# Reading a minibinder interface: shikimate kinase

The target is shikimate kinase, and the binder is a 65-residue, four-helix protein. Every structure and binding effect described here is computed, not measured.

Target sequence: MNIALIGFMGTGKTTVGKKLASRLNYKFVDLDQEIVAEDGREICEIFAQAGEDYFRDLETRVTAKIAQKDKQVIATGGGVVLREENIKNLKKNGFLVLLQATPEEILERTKSDDDRPLLDVEEPLAKIKKMLEERAEKYNCTPYQINTTGLTINEVVAEIINNEELTSDN

Starting design: MEWREIFRSNEGLWRQVERILEMARRGEIESEEQFRRALVGLFYHALLSREEAERAYEEVRRELQ

This is the structural model for those sequences.
């Protein structure tokens, strides 16, 4: 069985995913990197040369191939939740876990980057709230939801591991 | 563990933006439409918001002027 992590930027999918995989003795898989490996181009090159429809079809095919394997923690790219087929494929042999944080926490986590913040805009908190509202229905694809606000990475990982439904072979 | 470490990635969004800019300098992006498609696609992949993806694209474009 696999555990696939979904969530907005700033919710810690990669870092939580790596620690979770280590604790479970599972393979950590970054789905965007698997897309790169399959196509041979970087994500940005695919968008430039082939466009979004091609990228979403490729994302769907790679998701289906990865989902057939076992004992993986899968960090998903943002587009995975856009297609019900991806959700269905991930659920066939695994669980989806939504990582959440408050808009305030997302803003704080993302603005301390060494690079230019993606949301270096007027009223960034309001924009984060709007983006979270717009995607709420797409994220309503799993009952396994973890609010990471106020938790350490280790506490988030422990919460996933201690959920018997997620870590039981039954 | 501090959450600040989470957002220092080896393949951060802005590194992908820089790669698009370098491709353009090398002549590997031959039109404004292709340049826009690359950036809007990348930002939408990160944000899942067309409005914010377009805004982020316009900011990158403005800084190149």
């Amino acid at each position: 069985m696999n555990i696939a992590l979904i969530g907005f930027m700033g919710t810690g999918k990669t870092t939580v995913g790596k620690k979770l995989a280590s604790r479970l003795n599972y393979k950590f898989v970054d789905l965007d990197q698997e897309i790169v490996a399959e196509d041979g181009r970087e994500i940005c090159e695919i968008f430039a040369q082939a466009g979004e429809d091609y990228f979403r079809d490729l994302e769907t095919r790679v998701t289906a191939k990865i989902a057939q394997k076992d004992k993986q923690v899968i960090a998903t790219g943002g587009g995975v939740v856009l297609r019900e087929e991806n959700i269905k494929n991930l659920k066939k042999n695994g669980f989806l876990v939504l990582l959440q944080a408050t808009p305030e926490e997302i803003l704080e986590r993302t603005k301390s980057d060494d690079d230019r913040p993606l949301l270096d805009v007027e009223e960034p908190l309001a924009k984060i709230k709007k983006m979270l509202e717009e995607r709420a229905e797409k994220y309503n694809c799993t009952p396994y939801q973890i609010n990471t606000t106020g938790l350490t990475i280790n506490e988030v990982v422990a919460e996933i591991i201690n959920n018997e439904e997620l870590t039981s072979d039954n | 563990m501090e959450w600040r470490e989470i957002f220092r990635s080896n393949e951060g969004l802005w590194r992908q933006v820089e790669r698009i800019l370098e491709m353009a300098r090398r002549g590997e992006i031959e039109s404004e439409e292709q340049f826009r498609r690359a950036l809007v696609g990348l930002f939408y992949h990160a944000l899942l918001s067309r409005e914010e993806a377009e805004r982020a694209y316009e900011e990158v474009r403005r800084e190149l002027q």

The binder's first helix lies against target Thr15, Arg109 and Ile153, and its second runs along target Glu42, Cys44 and Glu45. From the third, Arg37 hydrogen-bonds to the backbone of target Phe47 and Ala48, while His45 reaches target Asp32 and Arg56. A loop and the fourth helix cover target Met131.

Each mutant is compared with the baseline, the best design so far. Substitutions always refer to the binder.

## 1. L48N/E52D/E63Y

In simulations of the complex, L48N/E52D/E63Y is predicted to bind far less favorably than the baseline. Loop residue 48 trades nonpolar contact with target Gly78 and Arg135 for a hydrogen bond to the Gly78 backbone. Binder Asp52 gains a salt bridge to target Arg135 but sits near the like-charged Glu134. Tyr63 gives up the bridge to target Arg116. The new polar contacts apparently do not repay these costs.

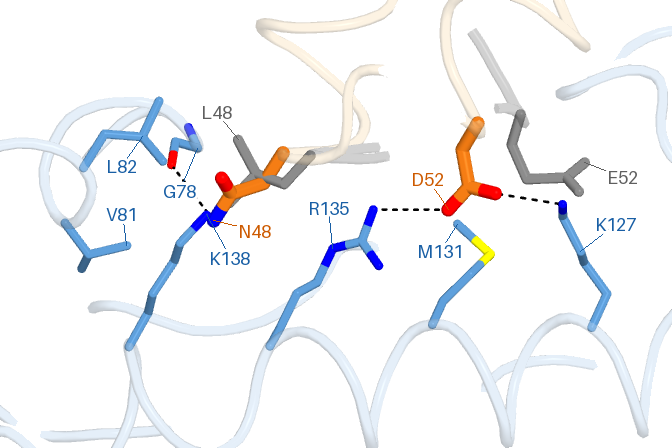
L48N and E52D near target Gly78, Lys127 and Arg135, with old side chains gray, new ones orange and target residues blue. In every panel, a dashed line is a polar contact in that particular model; the text follows the consensus of the predictions, so the two can differ.

## 2. I20L/L48G/A56Y

With I20L/L48G/A56Y, predicted binding comes out stronger than for the baseline. Binder Leu20 still rests on target Cys44, Tyr56 has no lasting contact, and Gly48 loses most of leucine's contacts. The binder repositions, bringing its Glu2 into a salt bridge with target Lys127. Glycine may let the loop settle differently, though its effect is not isolated. This becomes the baseline.

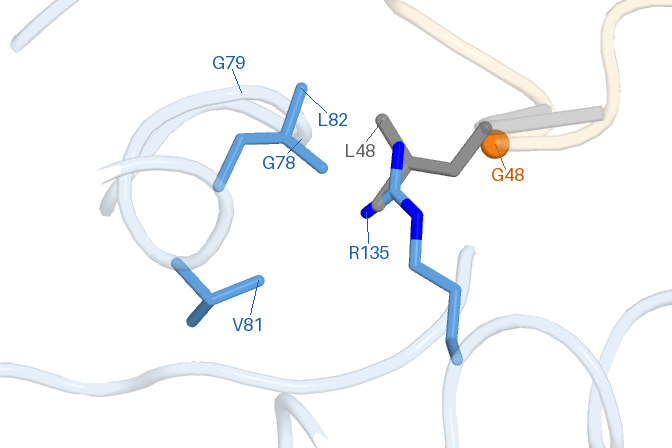
L48G beside target Gly78, Leu82 and Arg135.

## 3. R19F/M23F/Q34H

As a result of R19F/M23F/Q34H, predicted affinity decreases. Neither phenylalanine in helix 2 engages the target, so the salt bridge and nonpolar contact with target Glu45 disappear. Binder His34 still touches target Ala48 but loses glutamine's hydrogen bond to its backbone. A hydrophobic ring offers little unless it reaches a partner.

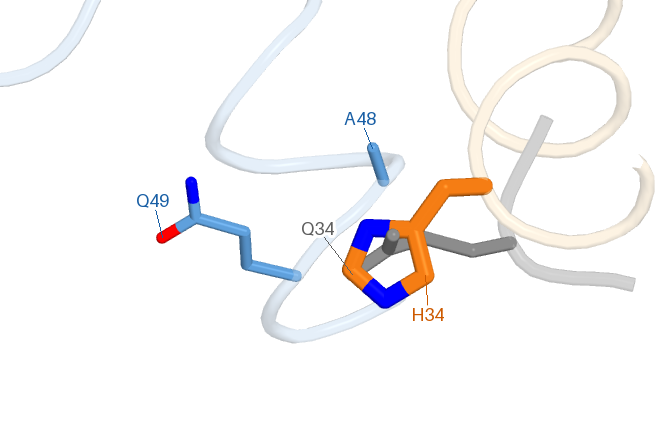
Q34H beside target Ala48 and Gln49.

## 4. E5I/Q34M/L47F

The E5I/Q34M/L47F mutant shows essentially unchanged predicted binding. Binder Ile5 removes a like-charge pairing with target Asp115, and Phe47 spreads from target Met131 onto Phe8 and Met9. Binder Met34, however, only grazes target Ala48. Gains and losses may cancel, and the baseline stays.

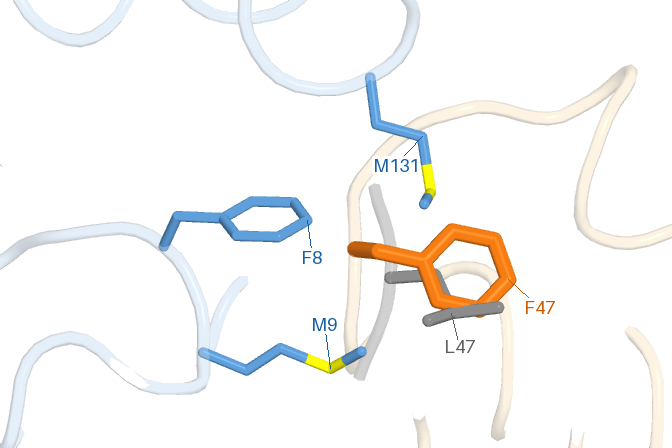
L47F among target Phe8, Met9 and Met131.

## 5. E5R/S49D

In simulations, E5R/S49D is predicted to bind less favorably than the baseline. Binder Arg5 finds no salt bridge. In the loop, Asp49 replaces serine's hydrogen bond to target Glu134 with a nearby like charge, a plausible penalty. Binder Glu2 also loses its bridge to target Lys127.

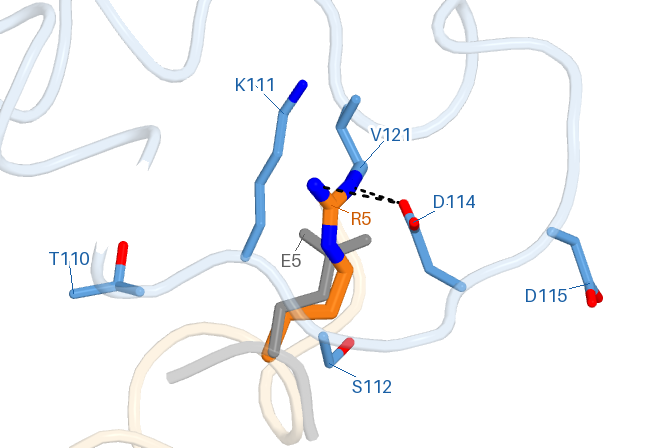
E5R near target Thr110, Lys111, Ser112 and Asp115.

## 6. R37K/A38S/S49A

With R37K/A38S/S49A, computed binding comes out much weaker. Binder Arg37 hydrogen-bonds to the backbone of target Phe47 and Ala48, whereas lysine holds no contact, suggesting that positive charge alone is insufficient. Binder Ser38 adds a bond to that backbone, but Ala49 loses the one to target Glu134, and the binder shifts.

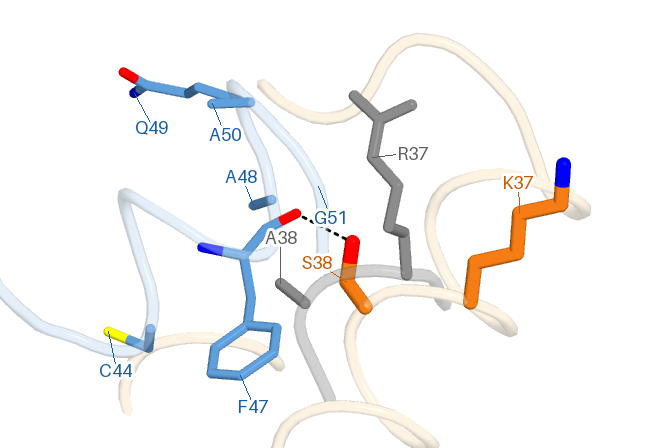
A38S and R37K beside target Phe47, Ala48 and Gly51.

## 7. M1Y/H45D/L47M

As a result of M1Y/H45D/L47M, predicted affinity falls sharply. Binder His45 hydrogen-bonds to both target Asp32 and Arg56 while lying against Phe47 and Phe55. Aspartate pairs with target Arg56 but loses the aromatic contacts and faces acidic Asp32 and Glu59. This seems the likeliest cost, since binder Met47 still meets target Met131 and residue 1 is peripheral. The binder also moves.

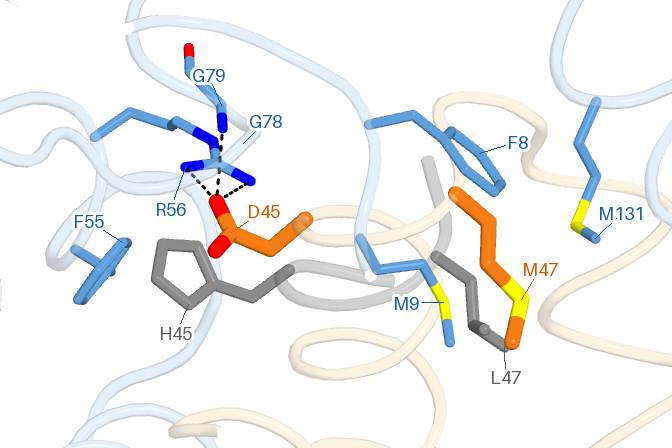
H45D and L47M near target Phe55, Arg56 and Met131.

## 8. R37F/E52Q

The R37F/E52Q mutant shows much poorer predicted binding. Phenylalanine at 37 cannot donate arginine's side-chain hydrogen bonds and leaves the target surface. In helix 4, Gln52 loses contact with target Lys127. The substitutions are not separated, but this second loss on replacing binder Arg37 suggests that it anchors helix 3.

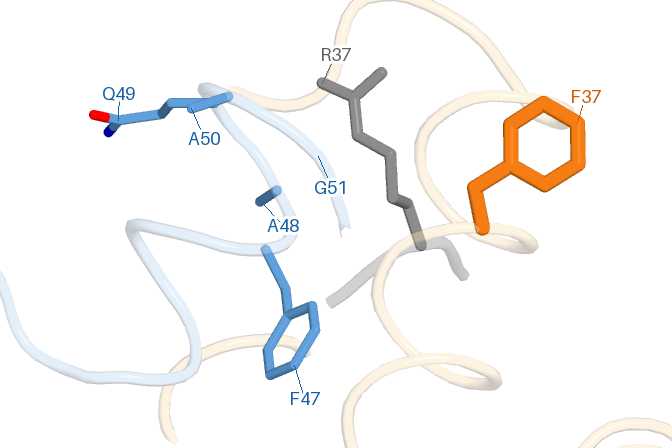
R37F beside target Phe47, Ala48 and Gly51.

## 9. R19L/L47G

In simulations, R19L/L47G is predicted to bind more favorably than the baseline. Binder Leu19 gives up the salt bridge to target Glu45 but, unlike the earlier phenylalanine, stays against Glu42 and Cys44. Binder Gly47 only brushes target Met131, which Ile6 from helix 1 now contacts. A smaller loop residue may make room for that helix. Both substitutions are carried forward.

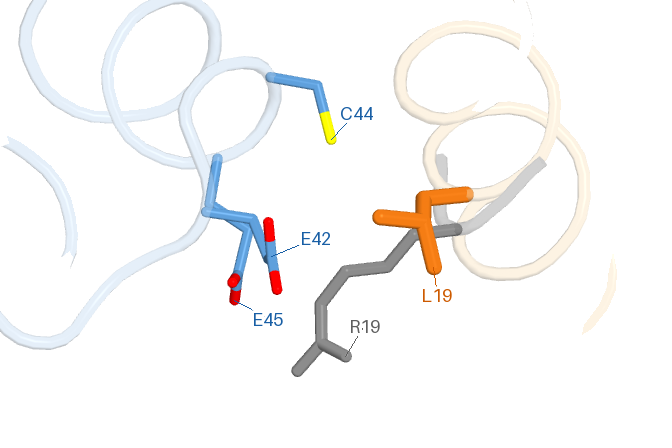
R19L beside target Glu42, Cys44 and Glu45.

## 10. S9F/A38I/Y44D

With S9F/A38I/Y44D, predicted binding comes out far weaker. Binder Tyr44 lies across target Glu52 and Leu82. Aspartate loses that coverage and brings a like charge near target Glu52, although it gains a bridge to Arg135. Binder Phe9 leaves target Thr110, Ile38 keeps alanine's partners, and the binder shifts.

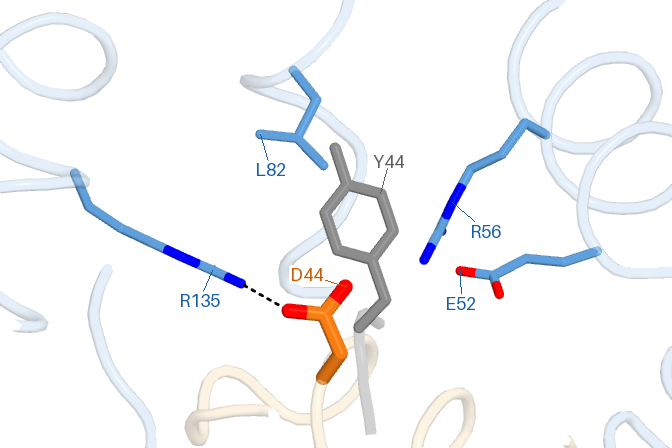
Y44D among target Glu52, Leu82 and Arg135.

## 11. L20A/Y44Q

As a result of L20A/Y44Q, predicted affinity drops steeply. Binder Ala20 still touches target Cys44. Binder Gln44 hydrogen-bonds to target Glu52 but no longer covers Leu82, and the binder moves. Because this replacement is uncharged, the missing ring may explain the results at 44 better than repulsion alone.

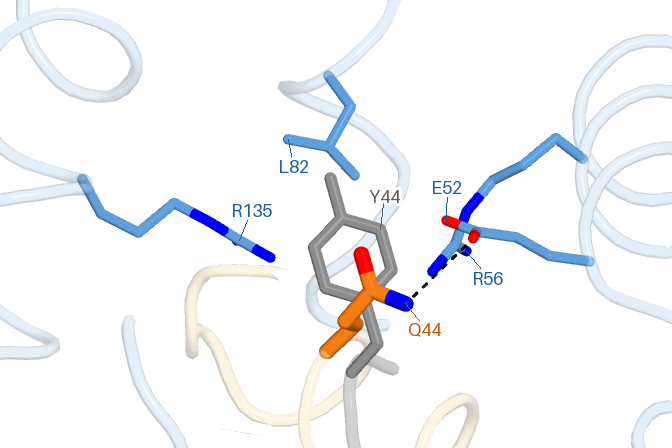
Y44Q among target Glu52, Leu82 and Arg135.

## 12. R8N/I29V/Q34G

The R8N/I29V/Q34G mutant shows far poorer predicted binding. Binder Asn8 loses arginine's contact with target Thr110, Gly34 scarcely reaches target Ala48, and residue 29 stays off the interface. The binder shifts, and helix 1 loses contacts with target Lys127 and Met131. Glycine may also destabilize helix 3.

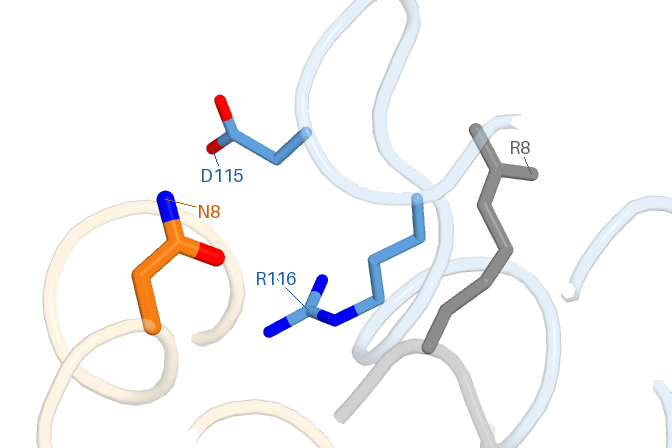
R8N near target Asp115 and Arg116, with the old binder overlaid on the new pose.

## 13. F7N/S9D/I29V

In simulations, F7N/S9D/I29V is predicted to bind less favorably than the baseline. Binder Asp9 hydrogen-bonds to the backbone of target Gly12, Lys13 and Thr14, a loop suited to holding anions. But binder Asn7 abandons phenylalanine's contacts with target Met9 and Met131, and the binder repositions. The lost hydrophobic contact may outweigh the new bonds.

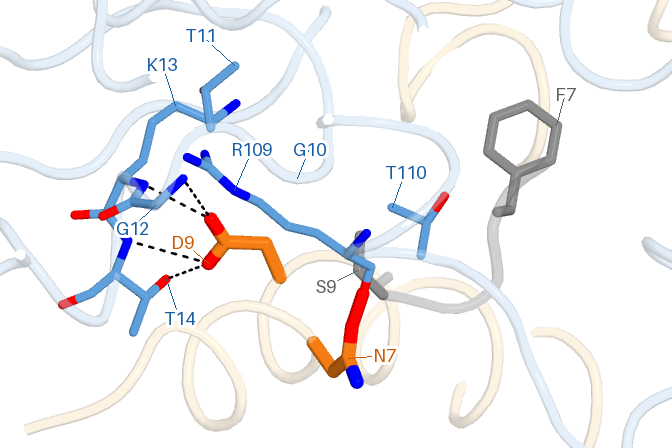
S9D and F7N near target Gly12, Lys13, Thr14 and Thr110, with the old binder overlaid on the new pose.

## 14. S9L/N10D/F35L

With S9L/N10D/F35L, predicted binding comes out stronger. Where binder Ser9 touches only target Thr110, leucine also reaches Met9 and Ile106, and its backbone bonds to that of target Gly10. It probably fits this partly nonpolar patch better than phenylalanine or aspartate. Binder Asp10 makes little contact and Leu35 none that lasts, while Phe43 gains both target Met9 and Met131. All three substitutions enter the baseline.

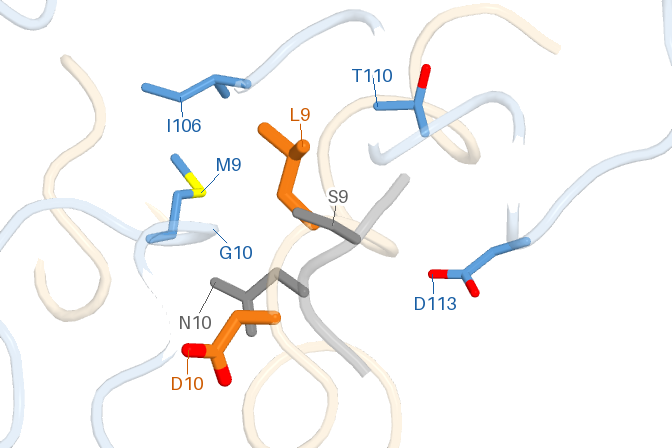
S9L and N10D near target Met9, Gly10, Ile106 and Thr110.

## 15. D10F/R15N/H45R

As a result of D10F/R15N/H45R, predicted affinity decreases. Binder Phe10 finds a hydrophobic patch around target Phe8 and Met9, but Leu9 loses target Met9 and Thr110. Binder Asn15 forfeits a salt bridge to target Glu42. Binder Arg45 pairs with target Asp32 yet crowds the like-charged Arg56. As with aspartate, a fixed charge seems to suit only half of this site.

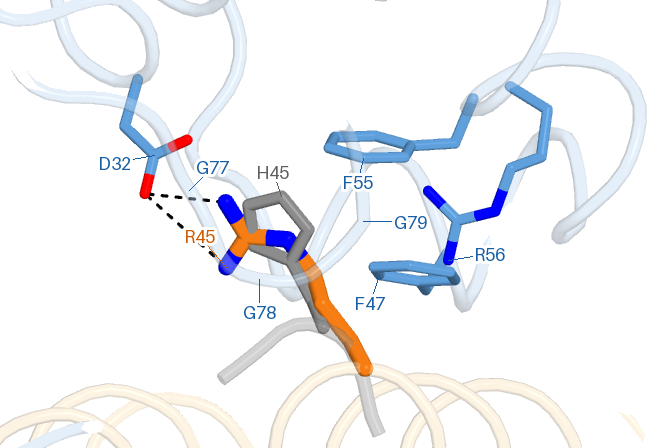
H45R among target Asp32, Phe47, Phe55 and Arg56.

## 16. M1L/G41A/R61M

The M1L/G41A/R61M mutant shows much poorer predicted binding. Binder residues 1 and 61 have no lasting target contact before or after. In helix 3, Ala41 presses against target Phe47 and Glu52, and the binder shifts, losing Arg37's bond to target Ala48. The added methyl may hold the helix off the surface.

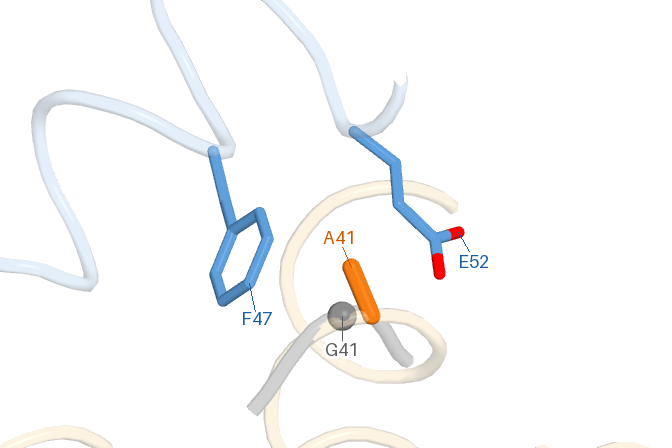
G41A beside target Phe47 and Glu52.

## 17. G41A/S49P

In simulations, G41A/S49P is predicted to bind far less favorably than the baseline. Binder Ala41 again meets target Phe47, and Pro49 adds contact with target Lys130 and Glu134. The binder moves, and its Phe43 loses both target methionines. Proline may constrain the loop, but two large losses sharing G41A point toward crowding at 41.

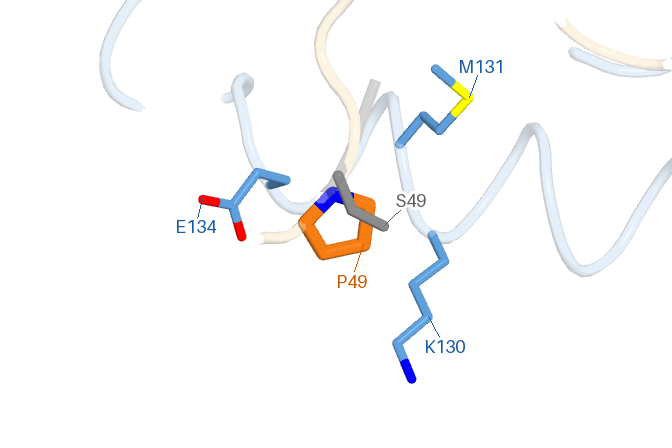
S49P near target Lys130, Met131 and Glu134.

## The resulting design

The best design is mutant 14, which carries S9L/N10D/R19L/I20L/F35L/L47G/L48G/A56Y. It is predicted to bind far better than the starting design, and its modelled interface is confident.

Final sequence: MEWREIFRLDEGLWRQVELLLEMARRGEIESEEQLRRALVGLFYHAGGSREEAERYYEEVRRELQ

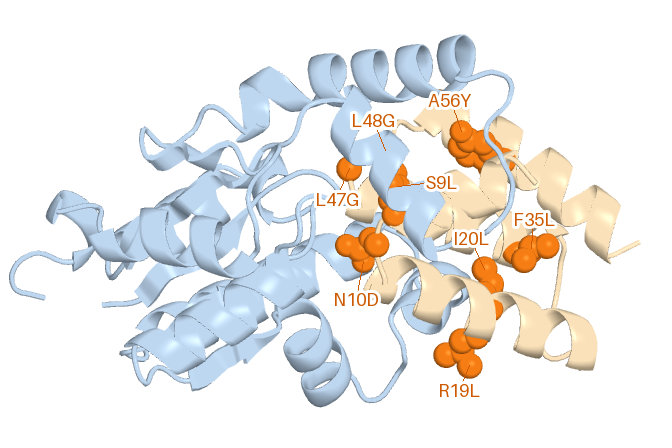
The final complex, with the target pale blue, the binder pale orange and side chains that differ from the start shown as orange spheres.

## What this target wants

No substitution was tested alone, so these preferences are inferences. The predictions favor an interface centered on binder helix 3. Arg37 bonds to the backbone of target Phe47 and Ala48, Tyr44 covers target Glu52 and Leu82, and His45 bridges target Asp32 and Arg56. Glycine at 41 appears to allow a close approach.

Around this core, they favor moderately sized hydrophobic side chains: Leu9 against target Met9, Ile106 and Thr110, and Leu19 and Leu20 against target Cys44. Binder Phe43 covers target Met9 and Met131, and glycines at 47 and 48 accompany predicted gains. At the rim, binder Arg15 pairs with target Glu42, and binder Glu2 and Glu52 pair with target Lys127.

The predictions disfavor replacing Arg37, even with lysine, adding bulk at 41, losing the ring at 44, placing a fixed charge at 45, or putting an acid at 49 beside target Glu134. A new hydrogen bond or salt bridge is no guarantee of better predicted binding when it displaces a well-fitted side chain.